Biochemist: This site on the minor capsid protein mixes greasy helical surfaces, many lysines and an exposed strand edge. How does a minibinder bury the hydrocarbon while satisfying the charges and backbone polar groups?

The target is: MKARVTVRFNGNFHKKRIKQAVKKSVEIVTIQAAKDSNKYIAKDTGATESSVWSASNFPLGRIVWSTKYAAAIYFGTQSLRRDKNPLASHLWFEVAKKNNLEKWLRITKNAIKSNL

The 94-residue starting binder is: MKRYKKKGAWRIEDEDGNEIEFIVMEEAMQMVFEELKKFVAAEVGISVEEMDKLLEARKDEVSPEPAEVVDMLVDKLSVLFDIGKEVAEKKAAQ

Co-folded model of the target and the binder:
């Protein structure tokens, strides 16, 4: 059995410390997921990609793209253009998740261990 | 504002009828819990299956309607670490 500073089962873990570690770790992975998702957004002026940084709440695991037509393009009720971004896709978060899930898991695990 | 969920993403209509989309990282938070569950079980010398039984026995200690999804994860981790402490203490007393 390893004895490590991060394994404190004798009562030193409490809800406040856990909450701080969780929020920080969720923030880190949610920012990364936003970055990875932006690679698949149809580019026009760049406004949709840019909106994610001001509209989101990363410590709560919320990623928001807040521009006109974002939802319509995301769900495919409006067609998308690939002339400025050949990687553009509907459901761009799901595409990013499919391509990056192992990375997001690794980042999350490491962030939790570092912040406990 | 009106909020609803479609295909794993939340949508909100503002006062002008524009749709604003958001996504909650619920799956990533569940993955955090699963990795920590494996870690704690290994640290205290029980199988993940044994840990699952202990967690199931205490499922009522996790709020079914948390104010935020993050708070649900915090509750689940609190129960997990309490179990780890109990198992470690019982093994130290043997």
């Amino acid at each position: 059995m390893k004895a490590r500073v991060t394994v404190r089962f004798n009562g030193n873990f409490h809800k406040k410390r856990i909450k701080q570690a969780v929020k920080k770790s969720v923030e880190i992975v949610t920012i990364q997921a936003a970055k990875d998702s932006n690679k698949y957004i149809a580019k026009d002026t760049g406004a949709t990609e840019s909106s994610v940084w001001s509209a989101s709440n990363f410590p709560l695991g919320r990623i928001v793209w807040s521009t006109k037509y974002a939802a319509a393009i995301y769900f495919g009720t409006q067609s998308l253009r690939r002339d400025k971004n050949p990687l553009a896709s509907h459901l761009w978060f799901e595409v990013a998740k499919k391509n990056n899930l192992e990375k997001w898991l690794r980042i999350t695990k490491n962030a939790i261990k570092s912040n406990l | 504002m009106k909020r609803y969920k479609k295909k794993g993403a939340w949508r909100i209509e503002d006062e002008d009828g524009n749709e604003i989309e958001f996504i909650v990282m619920e799956e990533a938070m569940q993955m955090v819990f699963e990795e920590l569950k494996k870690f704690v079980a290994a640290e205290v010398g029980i199988s993940v299956e044994e840990m699952d039984k202990l967690l199931e026995a205490r499922k009522d200690e996790v709020s079914p309607e948390p104010a935020e999804v993050v708070d649900m994860l915090v509750d689940k981790l609190s129960v997990l670490f309490d179990i780890g402490k109990e198992v470690a203490e019982k093994k130290a007393a043997q």

Structural biologist: We can compare each binder variant with the template, meaning the best design so far. All structures and effects are computed predictions, unconfirmed by experiment.

Biochemist: What comes of lysine 7 to arginine, isoleucine 23 to methionine and glutamate 35 to aspartate?

Structural biologist: The modelled interface is about as good as before, so the template stays. Position 7 leaves target Phe75, and strand position 23 loses its backbone hydrogen bond to target Ile63. The pose shifts, though, and new contacts may compensate: binder Ile20 pairs with target Trp65, and Asp35 forms a salt bridge to target Lys109.

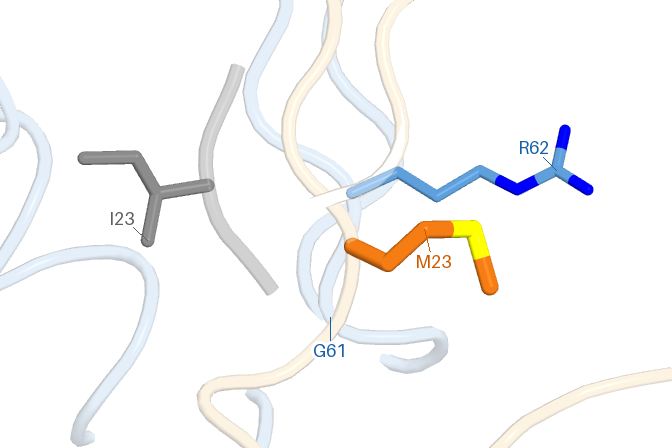
Isoleucine 23 to methionine near target Gly61 and Arg62, old binder overlaid on the new pose, with the old side chain gray, the new orange and target residues blue. Only one of the repeated predictions is pictured each time, with dashes for its possible hydrogen bonds; some don't hold up in repeat predictions, and the text doesn't count them.

Biochemist: And glutamate 35 to serine with leucine 36 to alanine?

Structural biologist: No appreciable change is predicted. On the binder's first helix, Ser35 meets target Thr108 instead of Lys109, while Ala36 surrenders most of leucine's packing against target Ile112 and Leu116. That packing seems dispensable here.

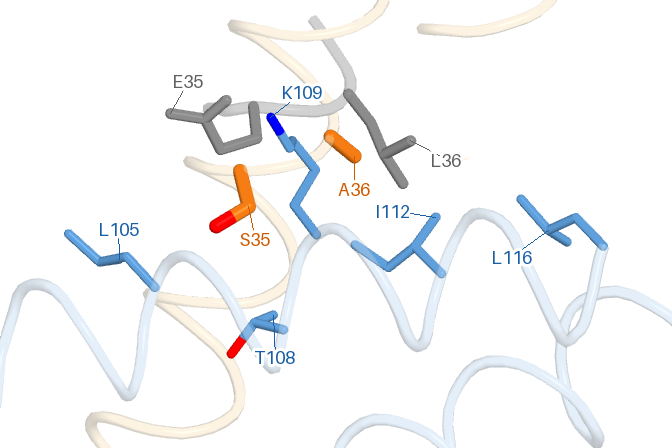
Glutamate 35 to serine and leucine 36 to alanine, near target Thr108, Lys109, Ile112 and Leu116.

Biochemist: What about valine 32 to glutamate, leucine 73 to valine and serine 78 to tryptophan?

Structural biologist: The modelled interface deteriorates, and the variant cannot be placed reliably. In the template, Val32 lies against target Thr108 and Ile112, and Leu73 against target Val22. Burying a carboxylate at 32 could be costly, but the other substitutions may share the blame.

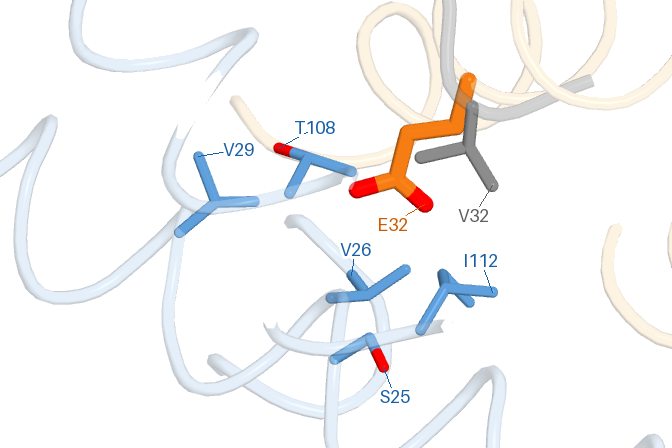
Valine 32 to glutamate, overlaid on the template's pose, near target Val29, Thr108 and Ile112.

Biochemist: Lysine 7 to isoleucine, glutamate 68 to tyrosine and leucine 73 to tryptophan?

Structural biologist: The prediction is essentially level. Loop residue Tyr68 settles against target Leu60, but position 7 loses target Phe75, and Trp73, despite its bulk, only grazes target Val22. These changes may cancel as the pose shifts.

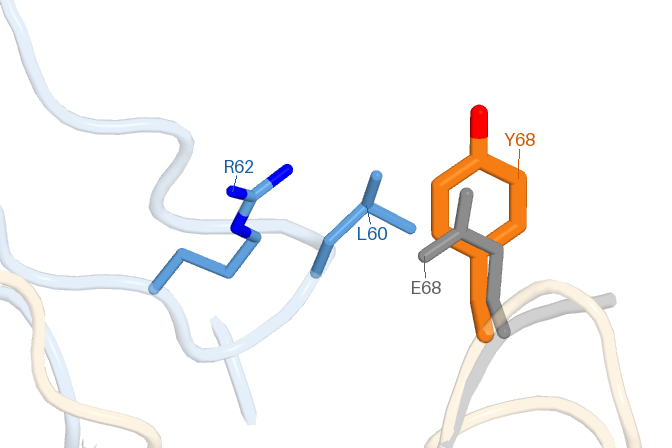
Glutamate 68 to tyrosine beside target Leu60 and Arg62.

Biochemist: What about alanine 28 to phenylalanine with valine 74 to threonine?

Structural biologist: That is a large predicted gain, and the variant becomes the template. Ala28, on the first helix, has no stable partner, whereas phenylalanine reaches target Val29, Leu101, Trp104, Leu105 and Thr108. On the third helix, Thr74 keeps valine's contacts except target Val22. Filling the hydrophobic pocket is the likeliest explanation, although the substitutions come together and the shifted pose also adds backbone hydrogen bonds from binder Gly17 and Asn18.

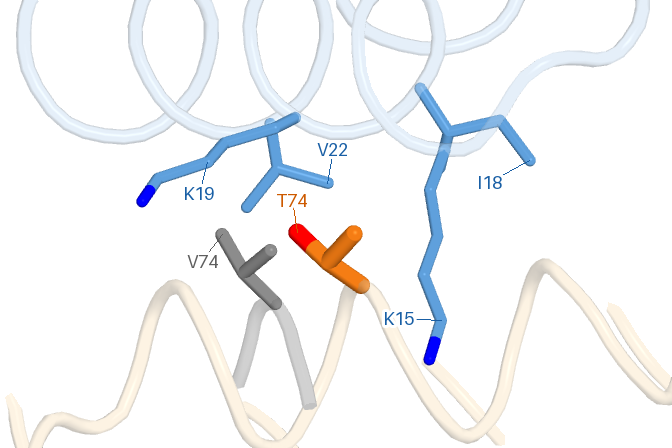
Valine 74 to threonine among target Lys15, Ile18, Lys19 and Val22.

Biochemist: Isoleucine 12 to histidine, methionine 31 to tyrosine and glutamate 89 to glutamine?

Structural biologist: The modelled interface neither improves nor deteriorates. Positions 12 and 89 make no lasting target contact either way. Tyr31 only brushes target Leu101 and Leu105, where the flexible methionine fits closely, but new contacts with target Phe75 may offset that.

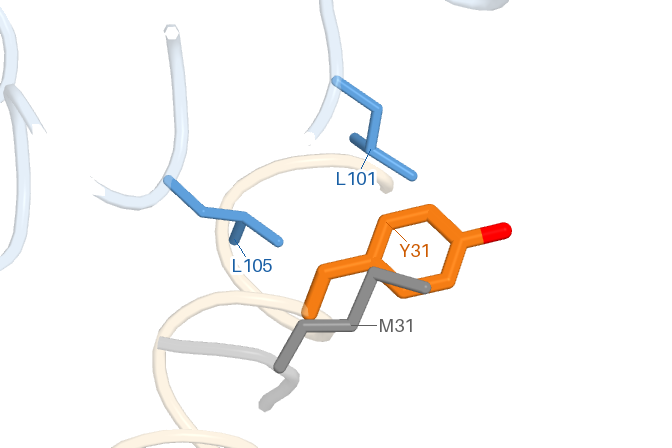
Methionine 31 to tyrosine beside target Leu101 and Leu105.

Biochemist: How do tryptophan 10 to tyrosine and isoleucine 20 to alanine fare?

Structural biologist: They are predicted to be neutral. Position 10 loses target Phe93, and position 20 leaves the aromatic patch of target Trp65, Tyr74 and Phe75 for Ser66. Binder Glu21 moves onto part of that patch, suggesting that this strand can slide.

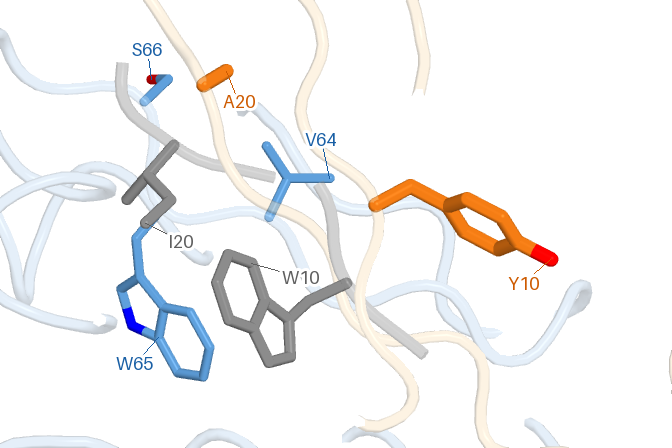
Isoleucine 20 to alanine and tryptophan 10 to tyrosine, old binder overlaid on the new pose, with target Val64, Trp65 and Ser66.

Biochemist: Lysine 7 to methionine and phenylalanine 39 to leucine?

Structural biologist: There is no clear predicted gain or loss. Met7 merely skims target Lys97. Leu39 retains phenylalanine's contact with target Lys113 and adds Lys109, so either hydrophobic residue seems able to lie along the lysine stems.

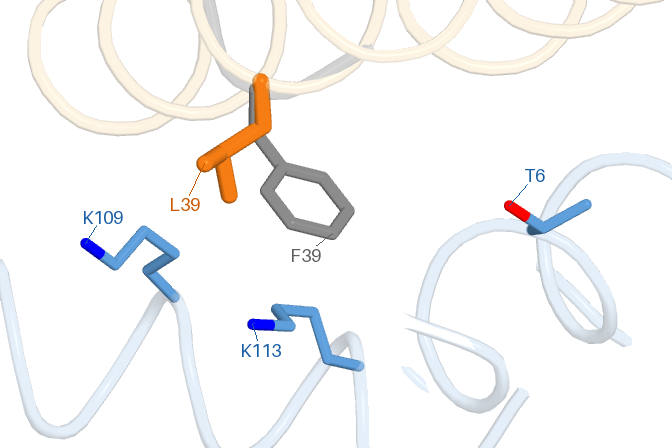
Phenylalanine 39 to leucine near target Lys109 and Lys113.

Biochemist: And phenylalanine 22 to glutamate with glutamate 35 to arginine?

Structural biologist: The prediction hardly moves. Position 22 gives up its backbone bond to target Ile63 and its packing against Trp65, Tyr74 and Phe93, while Arg35 gains a salt bridge to target Glu102. The contacts don't readily explain why so much loss is tolerated.

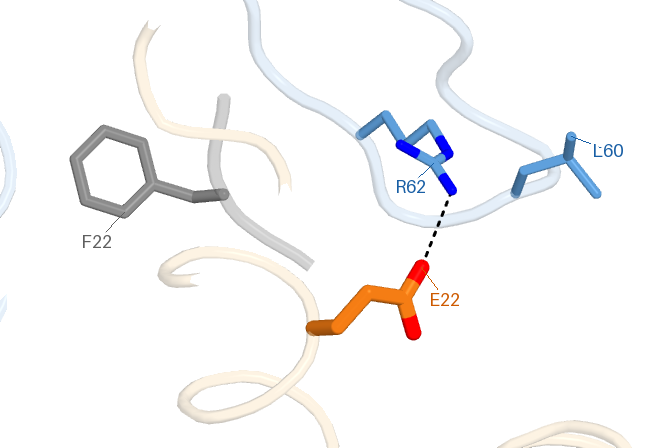
Phenylalanine 22 to glutamate, old binder overlaid on the new pose, near target Leu60 and Arg62.

Biochemist: What about glutamate 19 to glycine, phenylalanine 28 to tryptophan and phenylalanine 81 to leucine?

Structural biologist: Together they are predicted to destabilize the complex greatly. Gly19 loses glutamate's hydrogen bond to target Ser66, and the neighbouring backbone bonds from binder Gly17 and Asn18 disappear. Trp28 stays in the pocket but loses target Thr108, while Leu81 trades target Phe13 for Phe9. Glycine may loosen the strand, or tryptophan may fit awkwardly; neither effect is isolated.

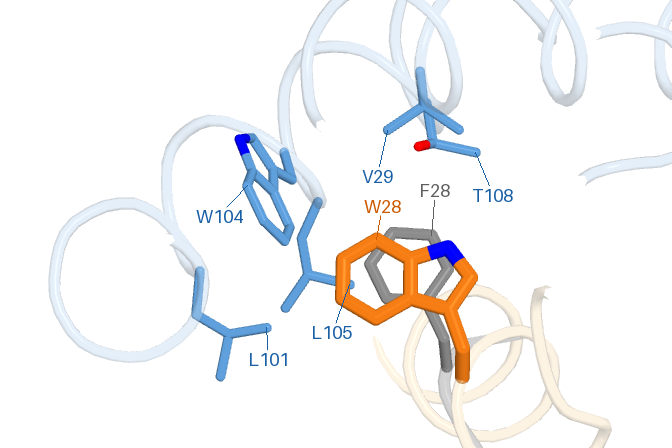
Phenylalanine 28 to tryptophan among target Val29, Leu101, Trp104, Leu105 and Thr108.

Biochemist: Glutamate 21 to aspartate, serine 78 to valine and phenylalanine 81 to histidine?

Structural biologist: The modelled interface holds level. Asp21 preserves the salt bridge to target Arg62, and Val78 still meets target Lys15. His81 keeps target Ile18 while exchanging Phe13 and Leu116 for Phe9 and His14, so a more polar ring appears acceptable.

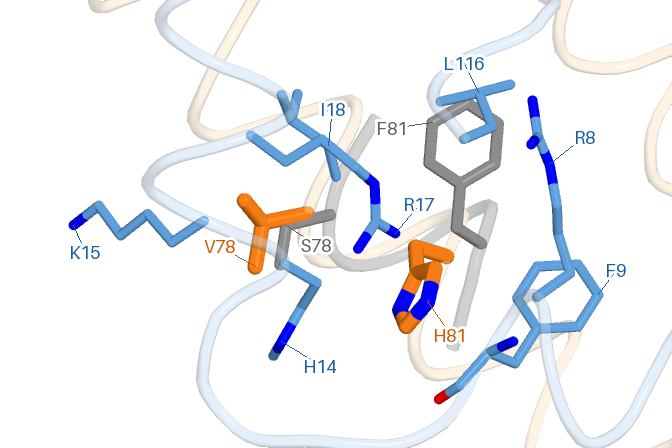
Phenylalanine 81 to histidine and serine 78 to valine, near target Phe9, His14, Lys15 and Ile18.

Biochemist: How do asparagine 18 to phenylalanine and leucine 36 to lysine fare?

Structural biologist: They bring a large predicted loss. Position 18 exchanges its backbone bond to target Thr67 for packing around Tyr74 and Phe75, and the pose shifts. Lys36 loses leucine's close fit against target Lys109, Ile112 and Lys113. Since alanine is tolerated at 36 in the starting design, charge repulsion or a displaced strand seems likelier than lost packing alone.

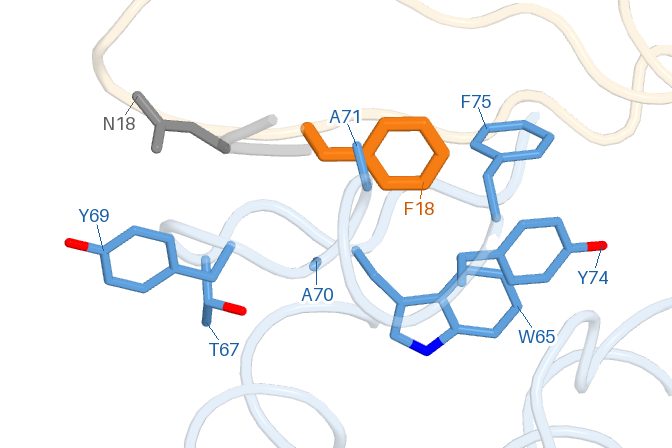
Asparagine 18 to phenylalanine near target Thr67, Ala70, Ala71, Tyr74 and Phe75.

Biochemist: Isoleucine 20 to valine and valine 70 to isoleucine?

Structural biologist: Predicted stability is much the same. Val20 keeps the backbone bond to target Trp65 and most of the nearby packing, while Ile70 additionally reaches target Val26. Both remain branched and hydrophobic, which probably explains the tolerance.

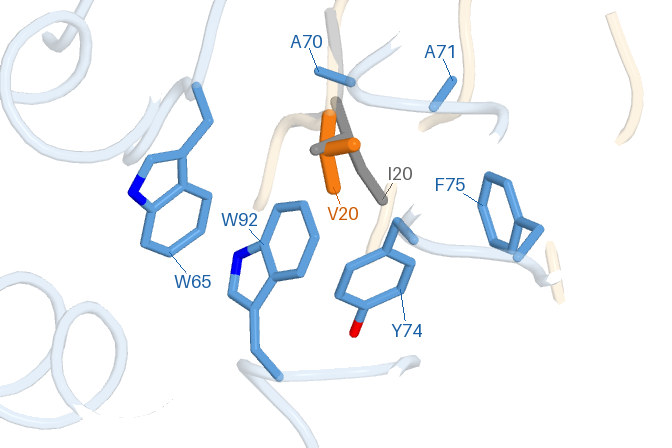
Isoleucine 20 to valine near target Trp65, Ala70, Ala71 and Tyr74.

Biochemist: And glutamate 35 to glutamine with aspartate 71 to tyrosine?

Structural biologist: The modelled interface deteriorates sharply. Position 35 is marginal before and after, but on the third helix Tyr71 merely rests against target Lys19, where aspartate forms a salt bridge. Given the variety tolerated at 35, replacing that charge with a bulky ring is the likelier cause.

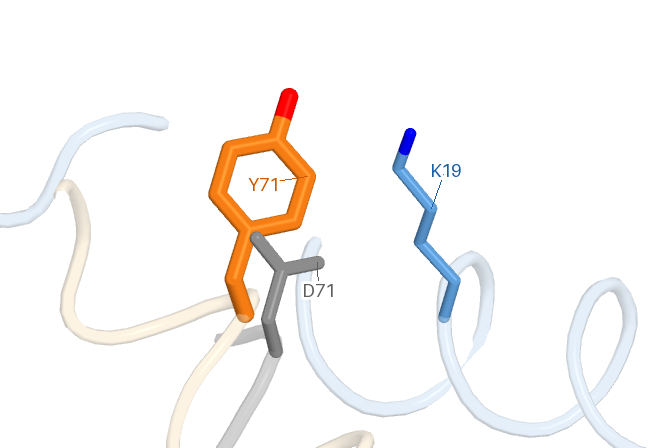
Aspartate 71 to tyrosine beside target Lys19.

Biochemist: Glutamate 21 to proline, phenylalanine 22 to glutamate and phenylalanine 39 to glutamate?

Structural biologist: These are predicted to stabilize the complex, and all three enter the template. The strand appears to slip by one residue. Pro21 gives up the salt bridge to target Arg62 and takes over binder Ile20's role, accepting a backbone hydrogen bond from target Trp65 and nestling against Trp65, Ala70, Ala71 and Tyr74. Position 22 moves from the aromatic patch to target Val64. Meanwhile Glu39 forms salt bridges to target Lys109 and Lys113, which phenylalanine cannot do. Either region could supply the gain.

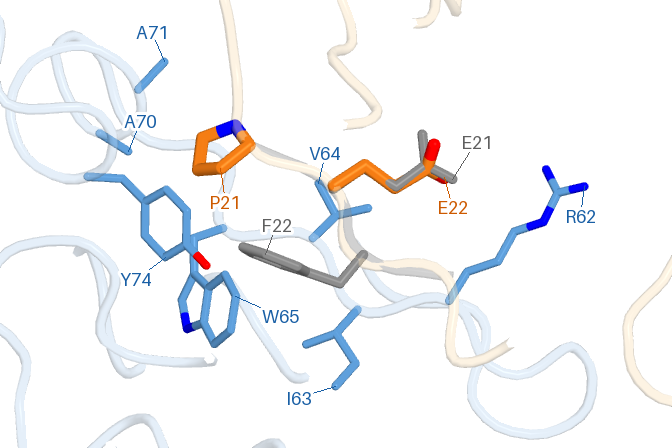
Glutamate 21 to proline and phenylalanine 22 to glutamate, near target Arg62, Val64, Trp65 and Tyr74.

Biochemist: What comes of glutamate 22 to isoleucine with phenylalanine 28 to leucine?

Structural biologist: Little changes in predicted stability, and the template stays. Ile22 still lies against target Val64. Leu28 keeps target Val29, Trp104 and Leu105 but misses Leu101 and Thr108, so a smaller hydrophobic side chain may fill enough of the pocket.

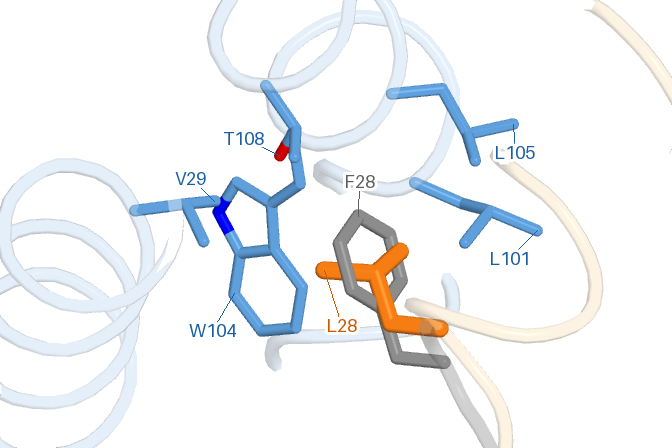
Phenylalanine 28 to leucine among target Val29, Leu101, Trp104, Leu105 and Thr108.

Biochemist: And isoleucine 20 to alanine with glutamate 68 to asparagine?

Structural biologist: The modelled interface improves, making this the template. Ala20 only grazes target Ser66, where isoleucine sits closely, and position 68 swaps a salt bridge to target Arg62 for packing against Leu60. Those changes alone don't explain the gain. Trimming position 20 may let neighbouring segments settle, since binder Lys6, Lys7 and Ala9 gain contacts with target Phe75, Leu91 and Tyr74, respectively. Ala20 also occurs in an earlier neutral variant, so any benefit probably depends on context.

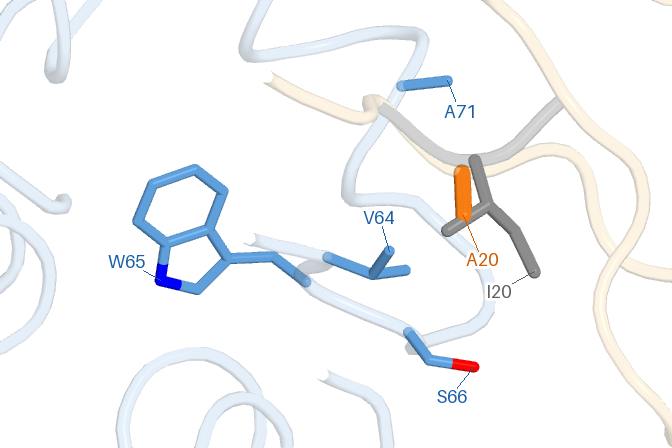
Isoleucine 20 to alanine near target Val64, Trp65, Ser66 and Ala71.

Biochemist: Leucine 36 to isoleucine and serine 78 to threonine?

Structural biologist: The predicted effect is negligible. Ile36 still meets target Lys109 and Thr78 target Lys15, consistent with such conservative chemistry.

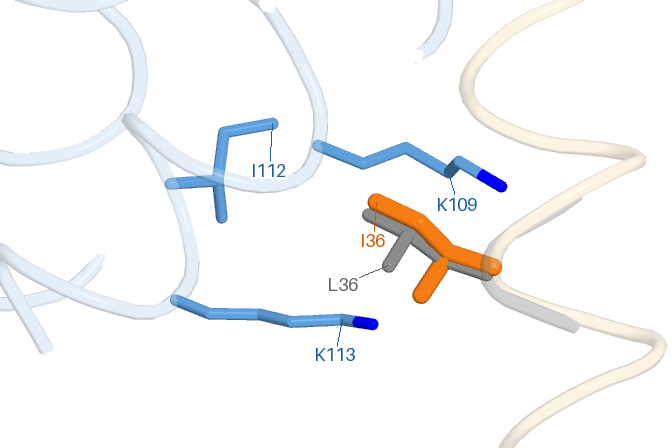
Leucine 36 to isoleucine near target Lys109, Ile112 and Lys113.

Biochemist: What about lysine 7 to arginine, glutamate 35 to lysine and valine 40 to arginine?

Structural biologist: The modelled interface is on a par with the template's. Arg7 keeps target Leu91 but loses a hydrogen bond to the backbone of target Phe75, and Arg40, like valine, finds no steady partner. Lys35 forfeits the salt bridge to target Lys109, perhaps cushioned by binder Glu39 packing against that lysine.

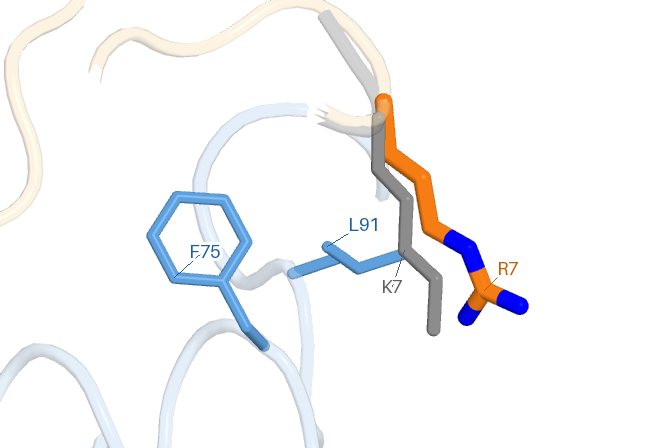
Lysine 7 to arginine near target Phe75 and Leu91.

Biochemist: Which design ranks highest overall?

Structural biologist: The one carrying Ala20, Pro21, Glu22, Phe28, Glu39, Asn68 and Thr74. It shows a large predicted gain over the start, and its interface is modelled confidently.

Its sequence is: MKRYKKKGAWRIEDEDGNEAPEIVMEEFMQMVFEELKKEVAAEVGISVEEMDKLLEARKDEVSPEPANVVDMLTDKLSVLFDIGKEVAEKKAAQ

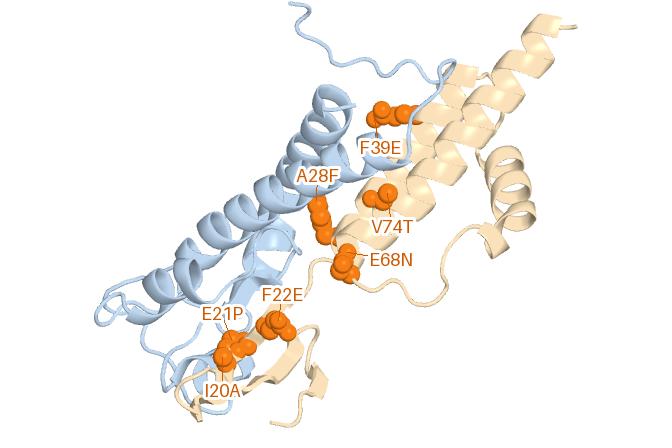
The final complex, target pale blue and binder pale orange, with side chains that differ from the start as orange spheres.

Biochemist: So what does this target want from a binder?

Structural biologist: The predictions favor a sizeable hydrophobic residue at binder position 28, phenylalanine or leucine, in the pocket around target Trp104. They favor a strand whose positions 21 and 23 pair with the backbone of target Trp65 and Ile63, with proline at 21 against the aromatic patch and, in that setting, a small residue at 20. Binder Met25, Met29, Val32, Val70 and Leu73 supply further nonpolar packing, while acids answer the lysines: Glu39 for target Lys109 and Lys113, Asp71 for target Lys19 and Asp75 for target Lys15.

Binder positions 7 and 35 are permissive. The predictions disfavor variants with glutamate at 32, lysine at 36, tyrosine at 71, phenylalanine at 18, or glycine at 19 alongside tryptophan at 28, though each of those warnings comes from combined substitutions.